# Side-chain preferences of a nanobody against an L7ae family protein

The target was a 50S ribosomal protein of the L7ae family from Mesoaciditogaceae: MEDRDASVHGRRVQRFMKEKDEKQILGMLGFAAKTGKIVLGQKALKSYITNFQSDKILIFASDRGESVDSLIKKCKSNNVPFVKLNCDKKTIGKAVGKAEVSAVGIIESTFVSGIKKIIYDDSTGGI

The starting binder was a nanobody (VHH): QVQLQESGGGLVQAGGSLRLSCAASGNPISGYDIGWYRQAPGKEREFVAAILPTGLILYADSVKGRFTISRDNAKNTVYLQMNSLKPEDTAVYYCASFDGDYWGQGTQVTVSS

Computed backbone of the complex, before any changes:
């Protein structure tokens, strides 16, 4: 665990993730998953990145495989925000009712907005 | 695992108020992610509001400014204060922790025009 300030790069920066922040993100994932408002799987996530018309965010495990890293490149080229958690894919899996999850998207705007406020320095914090 | 029970539903005219309760037993409610969901007839269950152990609070856009979620640790209860109720708020309301597979019976809220 480390509580360093968010690093600055460009206009909007992703700040360093504290343990409290990750627990909040996992809770929001759990609430979204409880009504099926998440996106899982490589093919579905590629379509989510390029085609989903609402607010977006992808969340990645720390121990994700190389095939999932292509999703990160796709997020960057499509200006889709993402966050890399320090927790592993088993922890994300547990939050969403699966064994392991390397990457997940959210299709509920309440949770996307809440997570963005946690990860971006220019927000006052989330509702 | 915490056991949760909803109460406080009823019939109310549009513009009125109700307070729902989500009472916990077995374990302190302060350690759990607690959310309110609702389901109108023929509709999918939808998220309404949540309070996390950290104190973070979330609302669905449809209820922001009208509904307030709160936690009373001494009473081991989470509340949903519903003001300015509309007919479209008519639904069965459920409280749940995200890590449980259980949906209770819920509490019926009916808002008449």
């Amino acid at each position: 665990m480390e509580d360093r300030d968010a690093s600055v790069h460009g206009r909007r920066v992703q700040r360093f993730m504290k343990e409290k922040d990750e627990k909040q993100i996992l809770g929001m994932l759990g609430f979204a998953a409880k009504t099926g408002k998440i996106v899982l799987g490589q093919k579905a996530l590629k379509s989510y990145i390029t085609n989903f018309q609402s607010d977006k965010i992808l969340i990645f495990a720390s121990d994700r495989g190389e095939s999932v890293d292509s999703l990160i490149k796709k997020c960057k080229s499509n200006n889709v925000p993402f966050v890399k958690l320090n927790c592993d894919k088993k922890t994300i899996g547990k939050a969403v009712g699966k064994a392991e999850v390397s990457a997940v998207g959210i299709i509920e705007s309440t949770f996307v907005s809440g997570i963005k406020k946690i990860i971006y320095d220019d927000s006052t914090g989330g509702i | 695992q915490v056991q949760l029970q909803e109460s406080g539903g009823g019939l109310v005219q549009a513009g009125g108020s109700l307070r729902l309760s989500c009472a916990a037993s077995g374990n302190p409610i302060s350690g759990y992610d607690i959310g309110w969901y609702r389901q109108a007839p023929g509709k999918e269950r939808e998220f309404v509001a949540a309070i996390l152990p950290t104190g973070l609070i979330l609302y669905a856009d449809s209820v922001k400014g009208r509904f307030t979620i709160s936690r009373d640790n001494a009473k081991n209860t989470v509340y949903l204060q519903m003001n300015s109720l509309k007919p479209e708020d008519t639904a069965v309301y459920y409280c749940a922790s995200f890590d449980g597979d259980y949906w209770g019976q819920g509490t019926q809220v009916t808002v008449s025009s």

Residues are numbered sequentially along each chain, without an antibody numbering scheme. All structures and binding effects described here were computed, and none is an experimental observation.

The site was largely helical, taking in target K20, Q24, G27, M28, G30, F31, K34 and T35, with F111 from another helix. The nanobody's CDR2 lay along the K20 to M28 stretch, its CDR3 reached toward target K34, and framework and loop residues met around target F31. Each step mutated the best design so far, called the parent, and was compared with it. Mutations always refer to the binder.

## CDR2 and neighbouring CDR1 positions

The first step, A50V/L52W, was predicted to diminish binding sharply. Binder A50 had rested against target F31 and L52 against target Q24, but the mutant could not be placed with confidence. Enlarging both CDR2 residues may have crowded the helix, although neither could be blamed alone.

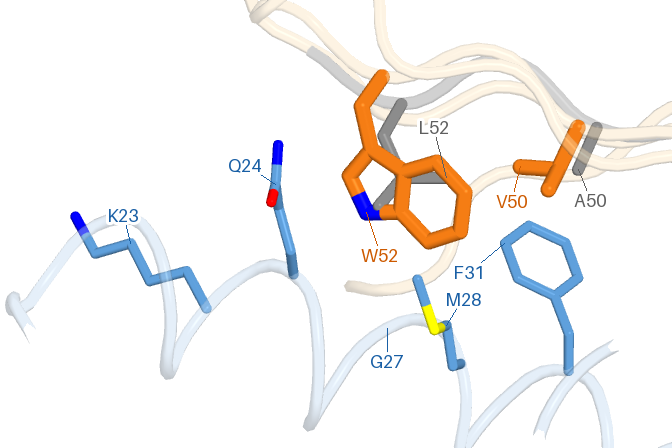
A50V/L52W near target Q24, G27, M28 and F31, with old side chains in gray, new ones in orange and target residues in blue. These views use one predicted model apiece and draw its polar contacts as dashes; some don't hold up in repeat predictions, and the text doesn't count them.

L52F/P53V was predicted to boost binding and became the parent. F52 left target Q24 for G27, M28 and F31, a less polar patch where glycine leaves room for a ring, while binder F47 lost contact with target F31. Neither proline nor valine at 53 touched the target steadily, but replacing proline could have altered the loop, so the gain belonged to the pair.

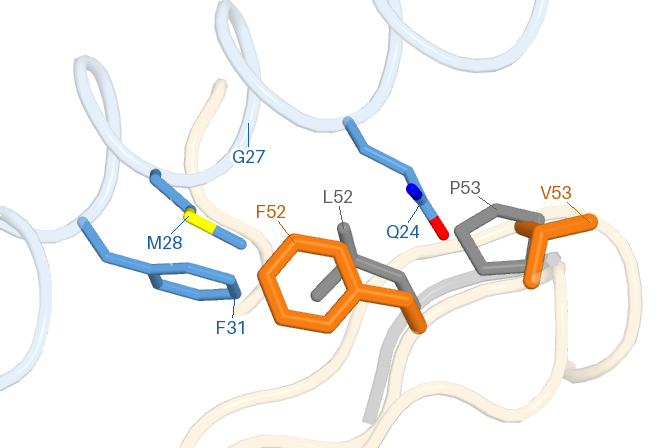
L52F/P53V beside target Q24, G27, M28 and F31.

Predicted binding fell with I34V/L56I. CDR1 position 34 only grazed target F31 in either form, I56 lay against target Q24 as leucine had, and binder L58 gained target T110. These contacts did not explain the decline.

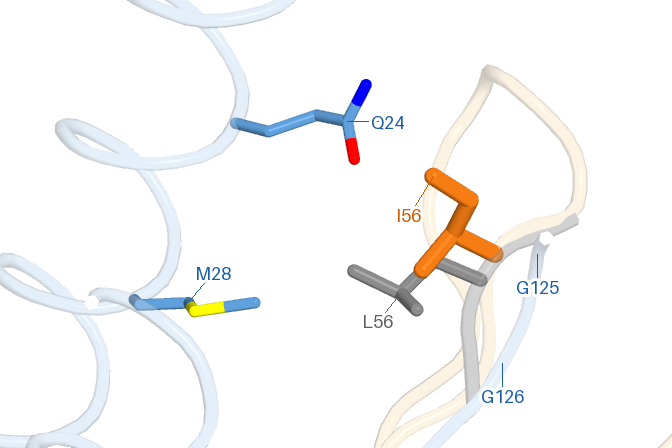
L56I with target Q24, M28, G125 and G126.

G35W/T54W was predicted to diminish binding severely, and no reliable complex was modelled. Binder G35 had sat at the edge of target F31, while T54 had packed against and hydrogen-bonded to target Q24. Tryptophan may have been too bulky at either position.

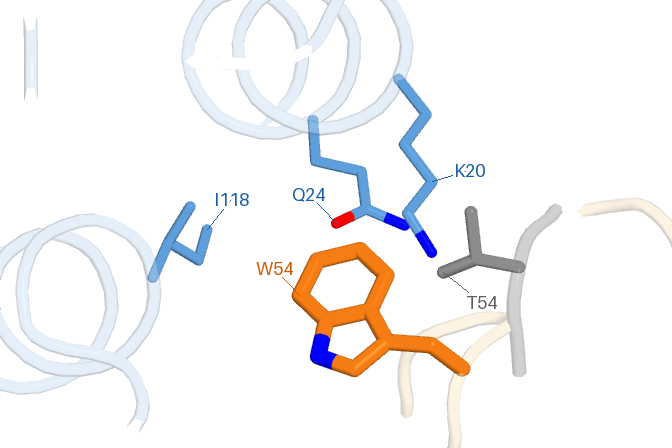
T54W near target K20, Q24 and I118.

D33I/T54E also diminished predicted binding. In CDR1, I33 retained the aspartate's contact with target F31. E54 lay against target K20 but gave up both the packing and the hydrogen bond to Q24, and binder F98 lost target G30. Approaching a lysine may not have repaid the loss of that bond, though I33 could also have contributed.

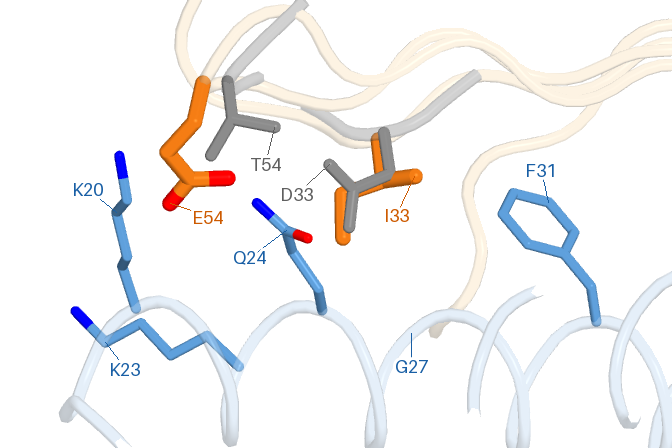
D33I/T54E among target K20, K23, Q24, G27 and F31.

With D33Y/Y102F, predicted binding was essentially unchanged, and the parent was kept. Y33 extended the contact with target F31 to K23 and G27, and binder F47 returned to F31. CDR3 position 102 remained marginal to target K34. The broader contact thus brought no net benefit.

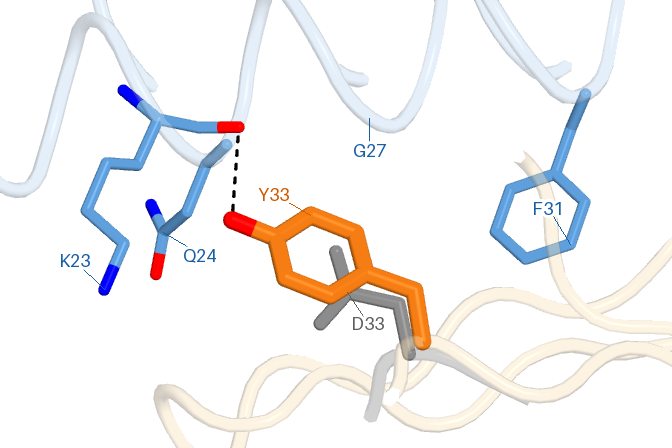
D33Y alongside target K23, Q24, G27 and F31.

T54S/G100S likewise left predicted binding about level and was not carried forward. S54 preserved the hydrogen bond to target Q24 without threonine's packing, suggesting that the hydroxyl mattered more than the methyl group. In CDR3, S100 kept the backbone hydrogen bond to target K34 and added another, to no evident advantage.

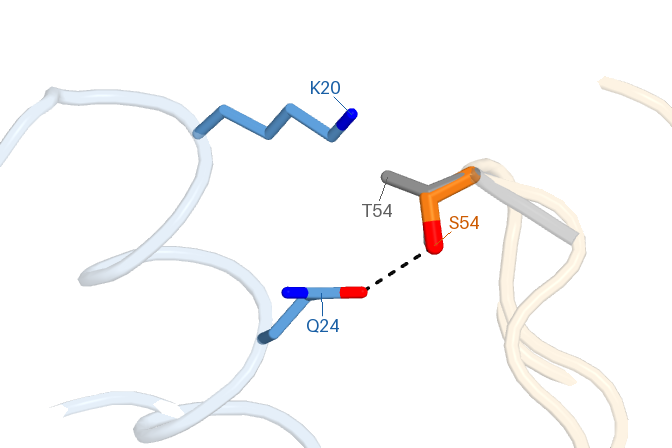
T54S with target K20 and Q24.

## CDR2 between target Q24 and F111

L56K was predicted to diminish binding. Lysine still lay against target Q24, and binder L58 again picked up target T110. A positive charge may be unwelcome near this lysine-rich helix, but the earlier pair containing uncharged I56 had also fared worse, so leucine's shape may have mattered too.

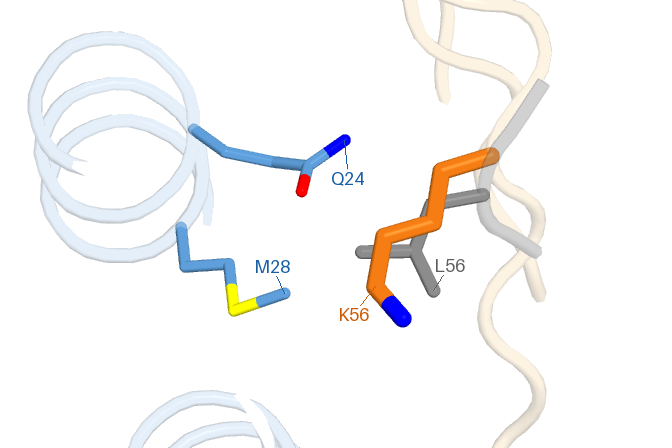
L56K beside target Q24 and M28.

The model also predicted weaker binding for A50L. Alanine had touched only target F31, whereas leucine also reached F111, and binder F47 gained target E108. Although leucine ordinarily suits aromatic neighbours, its bulk here probably disturbed a close fit.

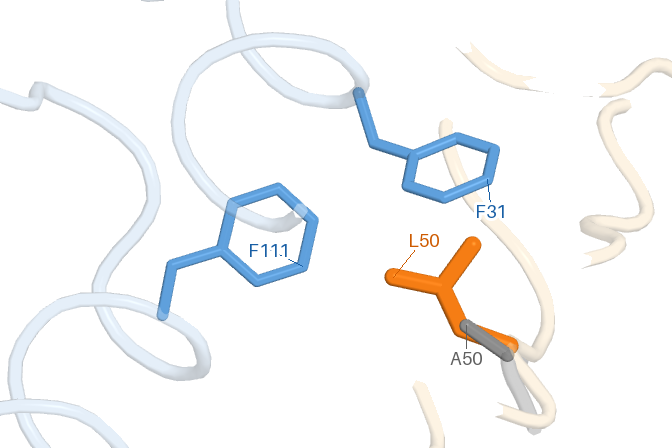
A50L with target F31 and F111.

I34G/L58I brought a steep fall in predicted binding. Binder L58 had bridged target M28 and F111, but isoleucine, which branches closer to the backbone, reached only M28. Position 34 still barely met the target, yet glycine there may have removed support within the nanobody's core. Either effect could account for the loss.

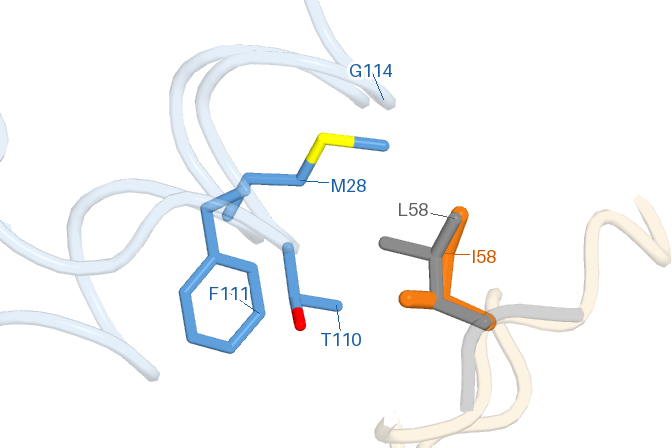
L58I near target M28, T110, F111 and G114.

A50I was predicted to diminish binding as well. It reproduced the A50L pattern, adding target F111 to F31 and bringing binder F47 against target E108. The agreement between two differently branched side chains pointed to size as the difficulty.

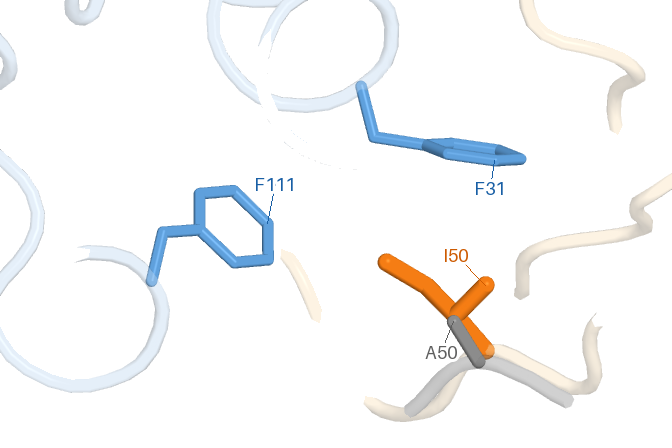
A50I with target F31 and F111.

F52L/I57K was predicted to boost binding and became the new parent, with V53 retained. The restored L52 exchanged target G27 and M28 for Q24 while keeping F31, and binder F47 regained F31. Position 57 had no stable target contact before or after, so lysine may simply have suited an exposed position better. The contributions were not separated, but the aromatic ring at 52 was evidently dispensable.

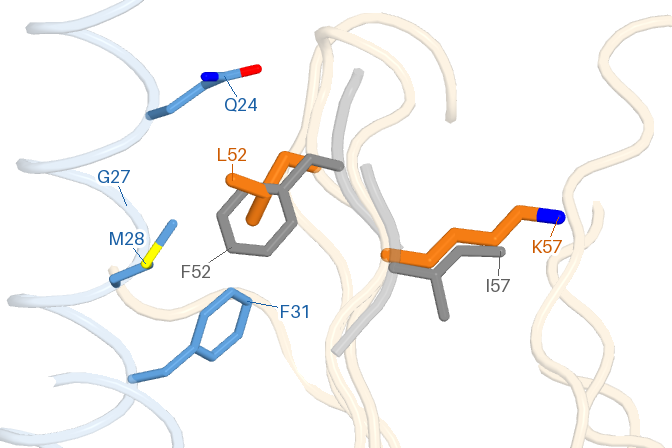
F52L/I57K near target Q24, G27, M28 and F31.

## CDR3 and the surface around target K34

A96W/D101Q made no appreciable difference to predicted binding, and the parent stood. W96 added target F31 to alanine's contact with K34, while position 101 remained peripheral. Binder F98 traded target G30 for K94, and binder G100 lost its backbone hydrogen bond to target K34. New packing and lost bonding may have cancelled.

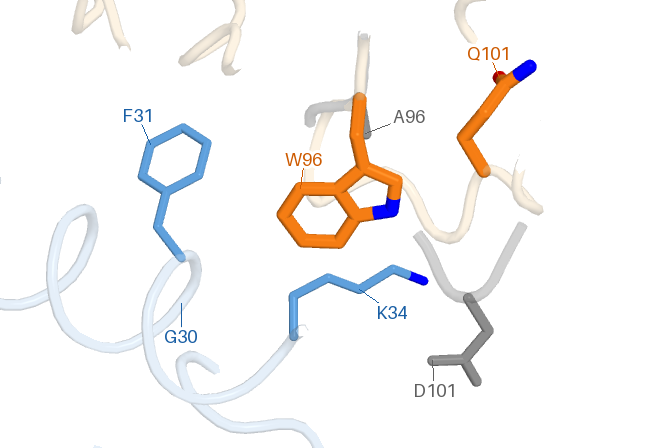
A96W/D101Q with target G30, F31 and K34.

For L52Y/A96D, the prediction was greatly diminished binding, with no trustworthy arrangement of the complex. Binder L52 had contacted target Q24 and F31, and A96 had contacted target K34. Since phenylalanine at 52 and tryptophan at 96 had each been accommodated, burial of new polar groups seemed a likelier cause than size alone.

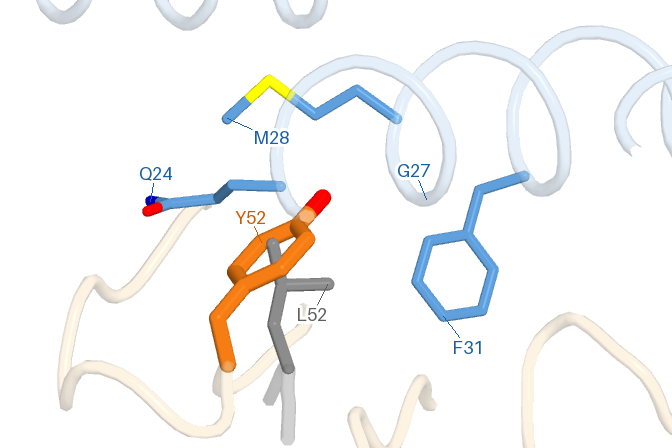
L52Y near target Q24, G27, M28 and F31.

F98S was predicted to boost binding and was carried forward. Phenylalanine had touched target G27, G30, F31 and A95, of which serine kept G27 and F31. This single mutation gained despite a smaller footprint, perhaps because a short side chain let CDR3 settle against the flat, glycine-bearing face of the helix.

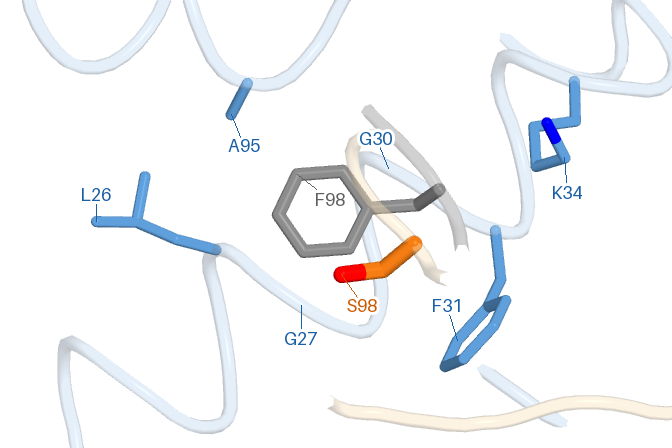
F98S with target L26, G27, G30, F31, K34 and A95.

A96G/S98E was predicted to diminish binding markedly. G96 lost alanine's packing against target K34, and E98 lost serine's against G27 and F31, leaving both only brushing the target. Removing a supporting methyl group and introducing a longer, charged side chain were both plausible causes.

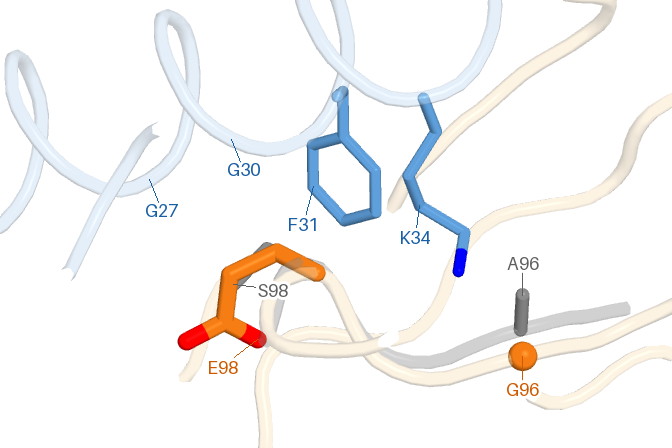
A96G/S98E near target G27, G30, F31 and K34.

Y59N/S97G had little effect on predicted binding and was not adopted. Position 59 in CDR2 stayed at the fringe of target T110, and position 97 at the fringe of target F31 and K34, consistent with minor roles for both.

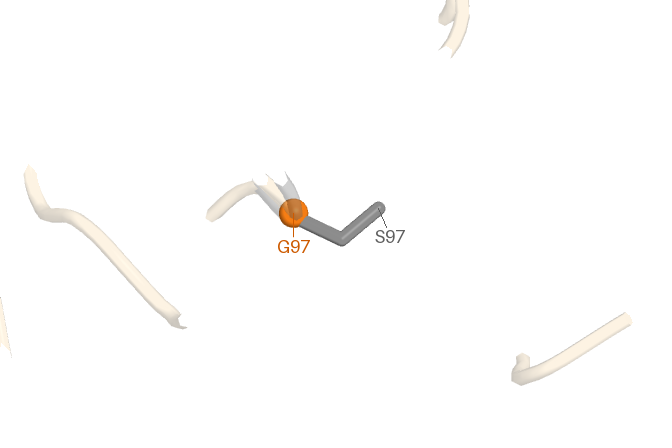
S97G, with no target residue close enough to be drawn.

## The resulting interface

The best design overall was the one produced by F98S, which carried P53V/I57K/F98S relative to the start. Its interface was modelled with confidence, and it was predicted to bind far better than the starting nanobody.

Its sequence was: QVQLQESGGGLVQAGGSLRLSCAASGNPISGYDIGWYRQAPGKEREFVAAILVTGLKLYADSVKGRFTISRDNAKNTVYLQMNSLKPEDTAVYYCASSDGDYWGQGTQVTVSS

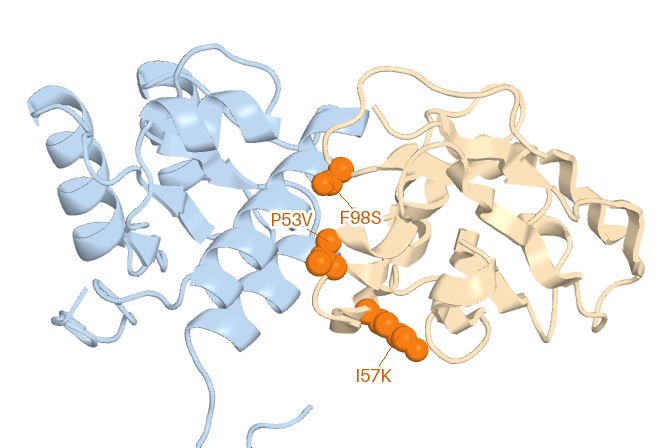
The whole final complex, with the target in pale blue, the binder in pale orange and side chains that differ from the start as orange spheres.

## What the target wants from a binder

The predictions favored a close enclosure of target F31 by binder D33, Y37, F47, A50, L52 and S98. Framework Y37 also hydrogen-bonded to that residue's backbone and packed against target K34 and T35, while F47 reached target T110 and F111. Neither was mutated, so their importance was inferred from contacts alone. Target K34 was further held by binder A96, W103 and the backbone of G100.

Within the loops, the predictions favored small side chains, alanine at 50 and serine at 98. They also supported a hydroxyl at 54 to bond with target Q24, leucine at 56 beside it, leucine or phenylalanine at 52, and leucine at 58 to span target M28 and F111. V53 and K57 were worth retaining, though neither was tested alone.

The clearest changes to avoid were larger aliphatic residues at 50, lysine at 56 and a return to phenylalanine at 98. Paired mutations also cautioned against tryptophan at 35, 52 or 54, tyrosine at 52, glycine at 34 or 96, and acidic residues at 54, 96 or 98. On this surface, predicted binding appeared to depend more on fit than on added contact.